Q: The target is a bacterial DUF86 domain-containing protein.

Target sequence: MMPVDKERLILLIGKIDESLNILKKIMEDGESLLKDPVRMGSVKYYLIVAIEACIDICNHIVAKEHLGTPDSYSGCFDILQKFSIIDEHLAAKMTSMAKFRNLLVHLYWKVDDYRVYEILQKNLQDFKEFIKQVSSKYLINDH

Starting antibody Fv, numbered sequentially along each chain: VH: QVQLQESGPGLVKPSETLSLTCSISGVDIEDYYLSWIRQSPGKGLEWIGYIEFSGASDYNPSLKSRLTISVDTSKNQFSLKITSVTAADTAVYYCASHELYSSPVFKYWGQGTPVTVSS VL: EIVLTQSPATLSVSPGGRASLSCRASQSVDIFLSWYQQKPGQAPRLVIYGASRLVTDISPRFSGSRSGTDFNLTISRMQSGDFAVYFCQQTMSDSYTFGQGTKLEIK

Here is the predicted structure of the unmutated complex.
Amino acid sequence: MMPVDKERLILLIGKIDESLNILKKIMEDGESLLKDPVRMGSVKYYLIVAIEACIDICNHIVAKEHLGTPDSYSGCFDILQKFSIIDEHLAAKMTSMAKFRNLLVHLYWKVDDYRVYEILQKNLQDFKEFIKQVSSKYLINDH
Amino acid sequence: QVQLQESGPGLVKPSETLSLTCSISGVDIEDYYLSWIRQSPGKGLEWIGYIEFSGASDYNPSLKSRLTISVDTSKNQFSLKITSVTAADTAVYYCASHELYSSPVFKYWGQGTPVTVSS
Amino acid sequence: EIVLTQSPATLSVSPGGRASLSCRASQSVDIFLSWYQQKPGQAPRLVIYGASRLVTDISPRFSGSRSGTDFNLTISRMQSGDFAVYFCQQTMSDSYTFGQGTKLEIK
Repeated sequence: MMPVDKERLILLIGKIDESLNILKKIMEDGESLLKDPVRMGSVKYYLIVAIEACIDICNHIVAKEHLGTPDSYSGCFDILQKFSIIDEHLAAKMTSMAKFRNLLVHLYWKVDDYRVYEILQKNLQDFKEFIKQVSSKYLINDH
Repeated sequence: QVQLQESGPGLVKPSETLSLTCSISGVDIEDYYLSWIRQSPGKGLEWIGYIEFSGASDYNPSLKSRLTISVDTSKNQFSLKITSVTAADTAVYYCASHELYSSPVFKYWGQGTPVTVSS
Repeated sequence: EIVLTQSPATLSVSPGGRASLSCRASQSVDIFLSWYQQKPGQAPRLVIYGASRLVTDISPRFSGSRSGTDFNLTISRMQSGDFAVYFCQQTMSDSYTFGQGTKLEIK
């Protein structure tokens, strides 16, 4: 019996996938999004939800497998990389995304909507890659 | 007030390794994207690559096989190495940066350091 | 690789006049196009990003525009400090290419 709760992982992956599907629909607006504060607010919200779900997955694995104690909000990704659960490139990308989530929540008046638009257009694949690497470790081989 | 300062040798022999350091001051390096850009008469301005505190990096594909960018957060420094240099690597080298929360890339620049590749 | 072609190579404008500089991308860069000003012996200085977004400390005499893959930088009421070389730059691709530059000089 694996120490990681697979139903918890599936739930959190579902939140990431749902957020990504909504973000992809909003992406179809293109640059007009920058003139629409309602849709921009939705983008920020679903980015926060997706990032937090990744952090929740990360903390769940670290806790259930007793891998250590993160030294920061984003530190759990370094622990996952240390134990080869995710690769070094992805760990660095997810750490940067967690830092960006803190900016959206705690320093939102400094965050340029152009930067949010850029992440939407260029960086959503990092979430897909995180789901892929976690799923390959904990979900695919369960028969 | 972000302040950037390039340092390193101004003359490098062909086939050797070009090695430069950029010091960032006035801020925490963890809040910034950290880039190298060079400017030569033959190729103009050319982005080399970036790195951030997490180690996330991306490199110009045309240079990727010969270069390493690294960061030392304890020293507020980041560095550039280009191996197997030729005369084509002669340029003024700039470090540049911008905040993670904004996207006006290359908002802050060092003054630049000239590097000549010559025997 | 995305190629940025700037035109003209040199543009002569009288003080107080209006300049329009062109940058064409070889393929879509969305709005991820910036403009830099460079004076002799200085590092480039960012003036426009996101095709049309003015940097905080830059004069509103500078403006940028986009039509598909065609981008323009317009400078109105030219002042002595505006005569420089201007570069466009794209950040859509991982090569972050620059245009070759347009020299803006006194007529």

A: All structures and binding effects here are computed predictions rather than laboratory measurements.

Q: What happens in the first trial, with heavy-chain D31N and E52G?

A: Predicted binding is about unchanged, so neither swap is kept. Neutral Asn31 gives up the salt bridge to target Lys99, and Gly52 cannot hydrogen-bond to target Ser96. Heavy-chain Tyr33 picks up Ser96 instead, which may partly compensate.

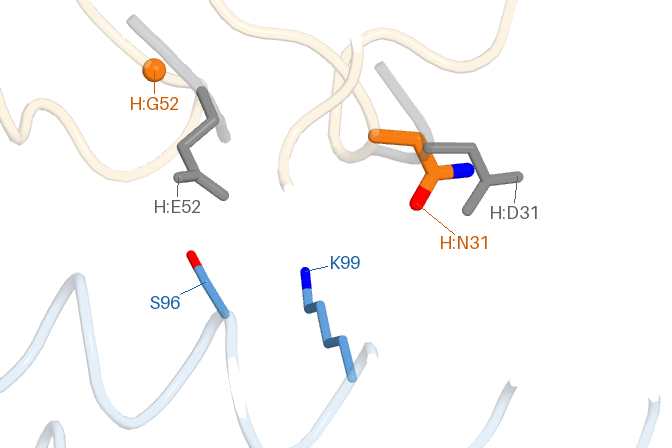
Heavy-chain E52G and D31N near target Ser96 and Lys99, with old side chains gray, new ones orange and target residues blue. Each close-up shows one of several predicted models, with close polar atoms joined by dashes; the discussion ignores those that don't recur across predictions.

Q: What about light-chain I31N and T91Y?

A: The predicted effect is strongly negative. Originally, Ile31 lies against target Glu31, Tyr114 and Tyr117, while the Thr91 backbone hydrogen-bonds to target Lys122. The variant has no reliable modelled placement, so lost hydrophobic contact and crowding by tyrosine are only possible explanations.

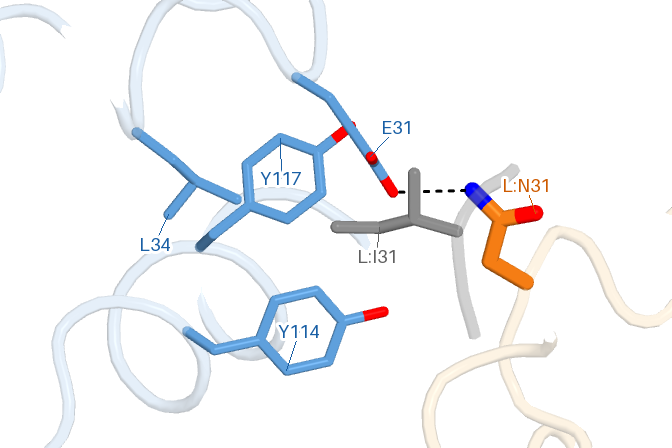
Light-chain I31N with target Glu31, Leu34, Tyr114 and Tyr117.

Q: And heavy-chain Y101F with S102D, both in CDR-H3?

A: Binding is predicted to stay much the same, and the starting design stands. Tyr101 touches target Lys110 and Val111 and forms a backbone hydrogen bond with Asp112, whereas Phe101 rests on target Leu103. Position 102 only grazes the target with either side chain.

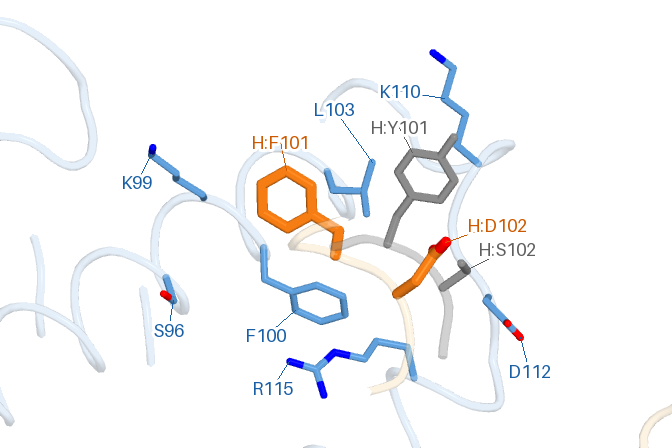
Heavy-chain Y101F and S102D amid target residues including Leu103, Lys110, Asp112 and Arg115.

Q: How does heavy-chain A56L fare alongside light-chain F32L?

A: The pair is predicted to strengthen binding, making this the best design so far. Leu56 in CDR-H2 keeps the contact with target Ala92 and offers more hydrophobic surface than alanine. Leu32 in CDR-L1 retains target Tyr114, Glu118 and Gln121 but trades Tyr117 for Lys122. Either swap could be responsible.

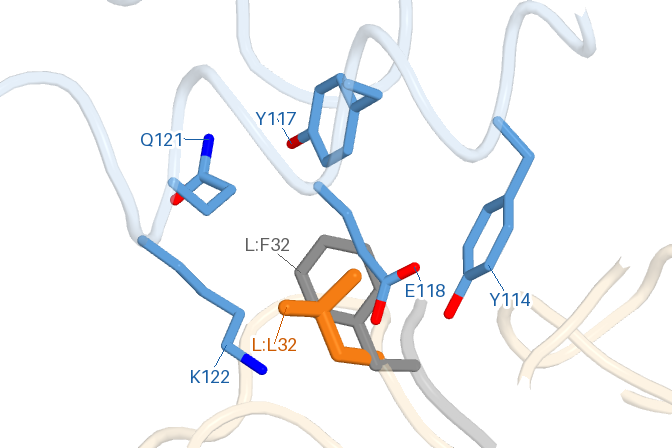
Light-chain F32L with target Tyr114, Tyr117, Glu118, Gln121 and Lys122.

Q: Building on that, what do heavy-chain Y33Q and P104T do?

A: The predicted effect is positive, and both carry forward. Gln33 drops the tyrosine's hydrogen bond to target Ser96. Pro104 hardly reaches the target, but Thr104 hydrogen-bonds to target Glu118 through both backbone and side chain. Proline has neither an amide hydrogen nor a hydroxyl to offer a carboxylate, so this plausibly contributes, though the swaps are not separated.

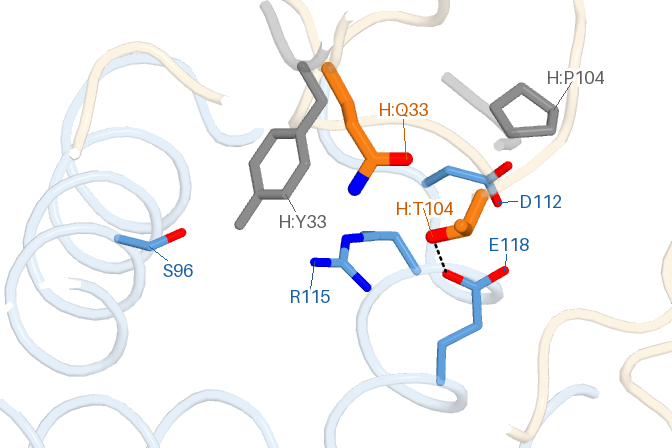
Heavy-chain P104T and Y33Q with target Ser96, Asp112, Arg115 and Glu118.

Q: What comes of heavy-chain Y101P with light-chain D30G?

A: They are predicted to weaken binding greatly. Pro101 sits against target Ser96 and Phe100, abandoning Lys110, Val111 and the backbone bond to Asp112. Gly30 loses the aspartate's hydrogen bond and packing with target Tyr117. Proline restricts a backbone and glycine loosens it, so altered loop shapes may matter too.

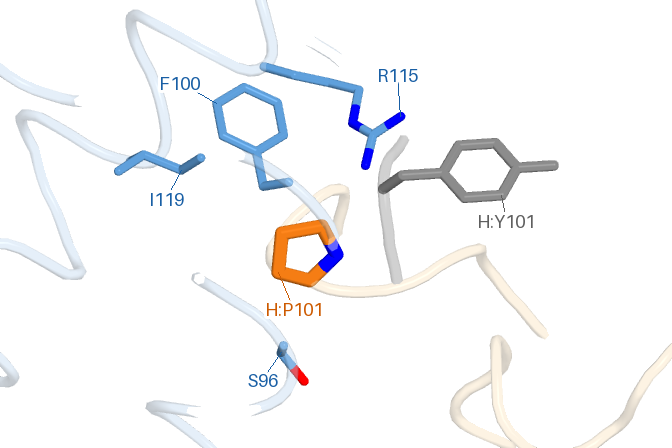
Heavy-chain Y101P, with the old binder overlaid on the new pose, near target Ser96, Phe100, Arg115 and Ile119.

Q: What about light-chain I31V and D94N?

A: The predicted effect is roughly neutral, and neither is adopted. The shorter Val31 loses target Tyr114 but still meets Glu31 and Tyr117, suggesting that a smaller branched hydrophobe can serve. Asn94 replaces a salt bridge to target Lys122 with a hydrogen bond.

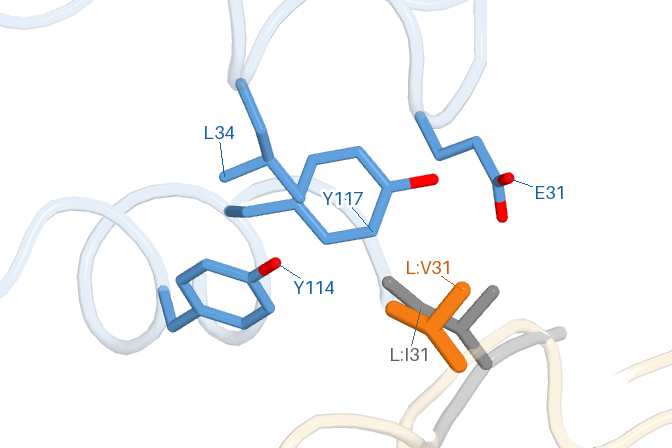
Light-chain I31V beside target Glu31, Leu34, Tyr114 and Tyr117.

Q: The next trial combines heavy-chain D31L and S54G with light-chain R53L and S93G. What follows?

A: The combination is predicted to impair binding severely. Leu31 forfeits the salt bridge to target Lys99, and Gly54 withdraws from packing against target Thr95 and Ser96. Leu53 still touches target Tyr114, and position 93 remains peripheral, although neighbouring light-chain Asp94 loses its bridge to target Lys122. Losing the Lys99 bridge is tolerated in the first trial, so accumulated losses seem a likelier cause.

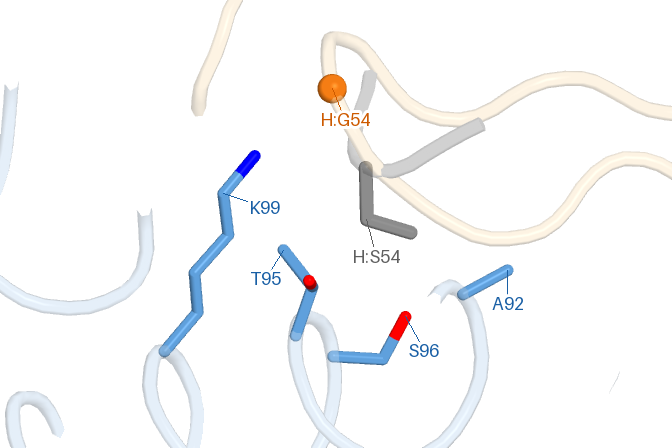
Heavy-chain S54G near target Ala92, Thr95, Ser96 and Lys99.

Q: Suppose heavy-chain S54G is paired with light-chain L32F instead?

A: Predicted binding barely moves, and the best design so far stays. Gly54 again gives up its packing. The restored Phe32 spreads across target Tyr114, Tyr117, Glu118, Gln121 and Lys122, where leucine in this background holds only Tyr114 and Lys122. The changes may cancel, or both may matter little.

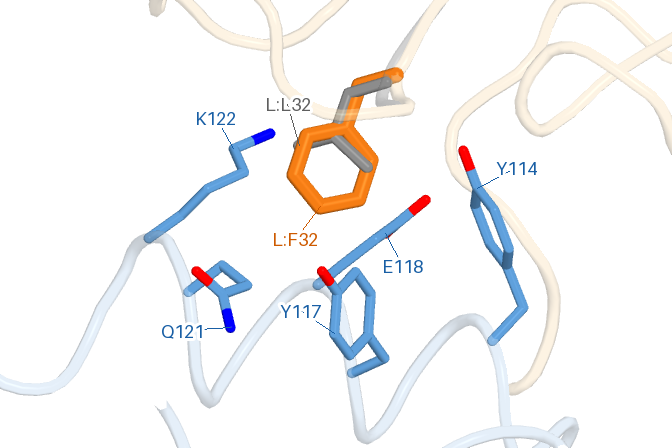
Light-chain L32F against target Tyr114, Tyr117, Glu118, Gln121 and Lys122.

Q: And light-chain L32F and V55A with heavy-chain H98S and V105A?

A: This set is predicted to improve binding and becomes the best design so far. Phe32 again covers the broader patch. The other positions make no lasting target contact before or after, so their smaller side chains could act indirectly, by letting the loops settle. Heavy-chain Ser54 gains packing and a hydrogen bond to the backbone of target Ala92, and heavy-chain Thr104 packs against target Glu118. No single swap can take the credit.

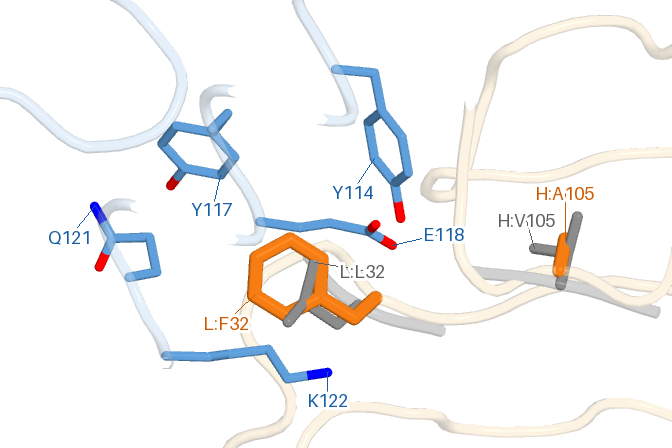
Light-chain L32F and heavy-chain V105A with target Tyr114, Tyr117, Glu118, Gln121 and Lys122.

Q: From there, what do heavy-chain E30D and light-chain F32M give?

A: There is little predicted change, so both are set aside. Position 30 only brushes target Lys99 with either acid. Met32 loses target Tyr114 but keeps the rest of the patch, which suggests that hydrophobic bulk can stand in for a ring.

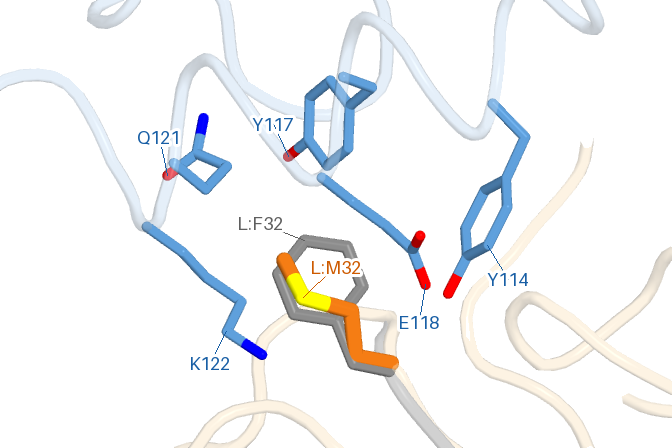
Light-chain F32M beside target Tyr114, Tyr117, Glu118, Gln121 and Lys122.

Q: How about heavy-chain S102M and T104D with light-chain I31N and T91D?

A: Together they are predicted to weaken binding. Met102 gains contact with target Asp112. Asp104 forms salt bridges to target Arg115 and Lys122, and Asp91 also bridges to Lys122, but both acids sit close to the negatively charged target Glu118. Asn31 hydrogen-bonds to target Glu31 while leaving Tyr114 and Tyr117. Repulsion and lost packing may outweigh the new bonds.

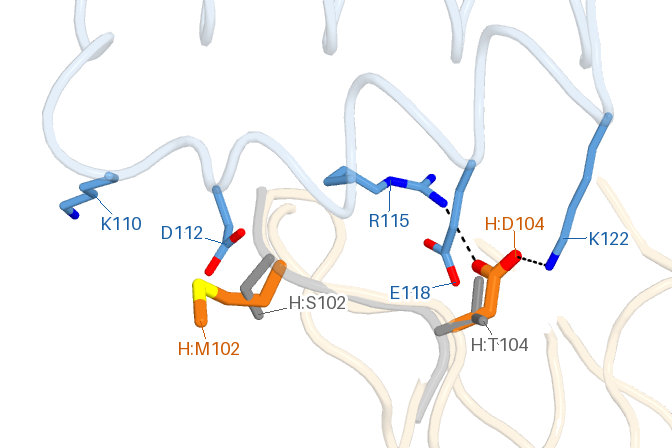
Heavy-chain T104D and S102M with target Lys110, Asp112, Arg115, Glu118 and Lys122.

Q: What happens with light-chain I31Y and M92I?

A: The predicted effect is negative, and large. Tyr31 touches only target Glu31, losing both target tyrosines, while position 92 remains at the fringe of target Lys122. That points tentatively to position 31, where a large ring may not fit the space that isoleucine fills.

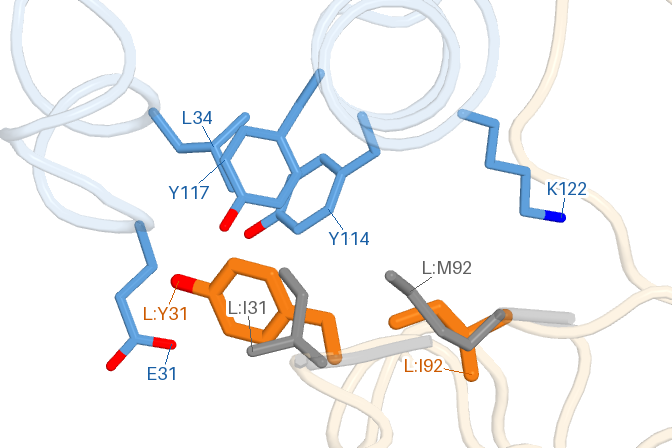
Light-chain I31Y and M92I with target Glu31, Leu34, Tyr114, Tyr117 and Lys122.

Q: And heavy-chain L100Q with S103V?

A: These swaps are predicted to impair binding sharply. Gln100 loses the backbone hydrogen bond that Leu100 makes to target Arg115. Val103 adds target Arg115 and Glu118 to the serine's contact with Tyr114, yet heavy-chain Ser54 loses target Ala92 and light-chain Tyr49 loses its bond to target Asp112. Such scattered losses suggest that the CDR-H3 changes disturb how the antibody sits.

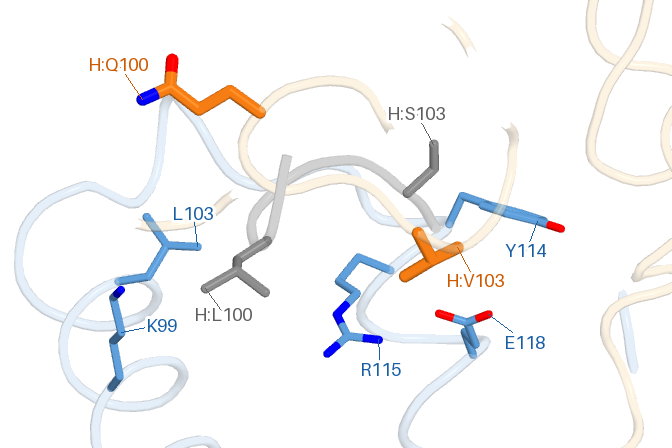
Heavy-chain S103V and L100Q with target Lys99, Leu103, Tyr114, Arg115 and Glu118.

Q: What do heavy-chain Y101M and light-chain D30L do?

A: Binding is predicted to hold about level, and neither is retained. Met101 preserves the contacts with target Lys110, Val111 and Asp112 and adds Leu103. Leu30 exchanges target Tyr117 for Gln121, losing a hydrogen bond but also removing a negative charge near target Glu31, which may even out.

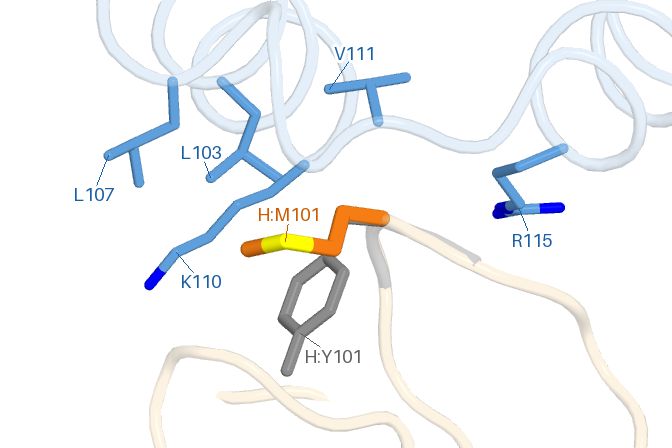
Heavy-chain Y101M with target Leu103, Leu107, Lys110, Val111 and Arg115.

Q: What about heavy-chain F53W, S54K and Y101R with light-chain I31Q?

A: The predicted effect is heavily negative. Trp53 keeps target Lys99 but loses Thr95, and Lys54 gives up the serine's hydrogen bonds to target Ala92 and Ser96. Arg101 keeps the tyrosine's contacts, though both new positive charges enter lysine-rich surroundings. Gln31 hydrogen-bonds to target Glu31 but loses Tyr114, and light-chain Arg66 loses its salt bridge to that glutamate. Any of these could contribute.

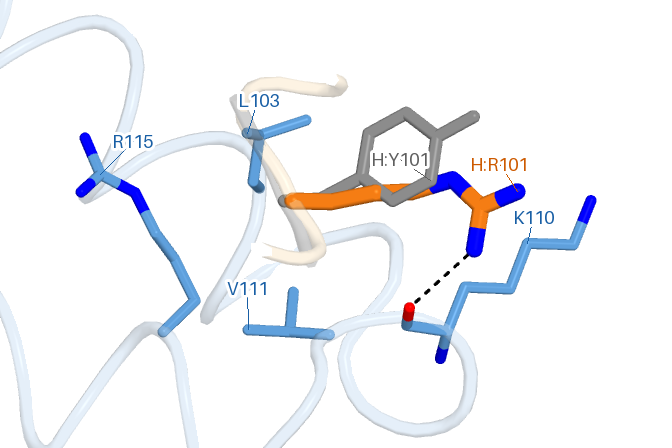
Heavy-chain Y101R with target Leu103, Lys110, Val111 and Arg115.

Q: Which design comes out best overall?

A: The one from the tenth trial, which is predicted to bind far better than the start and has a confidently modelled interface. It carries heavy-chain Y33Q, A56L, H98S, P104T and V105A plus light-chain V55A, with light-chain Phe32 restored.

Final sequence: VH: QVQLQESGPGLVKPSETLSLTCSISGVDIEDYQLSWIRQSPGKGLEWIGYIEFSGLSDYNPSLKSRLTISVDTSKNQFSLKITSVTAADTAVYYCASSELYSSTAFKYWGQGTPVTVSS VL: EIVLTQSPATLSVSPGGRASLSCRASQSVDIFLSWYQQKPGQAPRLVIYGASRLATDISPRFSGSRSGTDFNLTISRMQSGDFAVYFCQQTMSDSYTFGQGTKLEIK

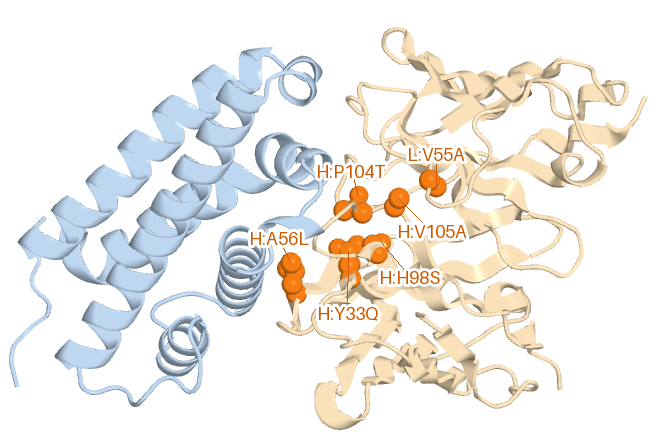
The whole final complex, with the target pale blue, the binder pale orange and side chains that differ from the start as orange spheres.

Q: What does this target want from a binder?

A: The predictions favor hydrophobic cover over target Tyr114 and Tyr117: a branched side chain, Ile or Val, at light-chain 31, and Phe, Met or Leu at light-chain 32. Nearby, light-chain Arg53 and Arg66 pair with target Asp112 and Glu31.

In the heavy chain, they favor a neutral hydrogen-bond donor such as Thr104 facing target Glu118, with Leu100 and Ser103 left in place. Position 101 accepts Tyr, Phe or Met. Along the target helix from Ala92 to Lys99, the best design uses hydrophobic Phe53 and Leu56, a small polar Ser54, and acidic Asp31 and Glu52, although some of those polar contacts can be lost at little predicted cost.

The things to avoid, inferred from combined swaps, are Asn, Gln or Tyr at light-chain 31, proline at heavy-chain 101, acids beside target Glu118, and extra positive charge near the target's lysines.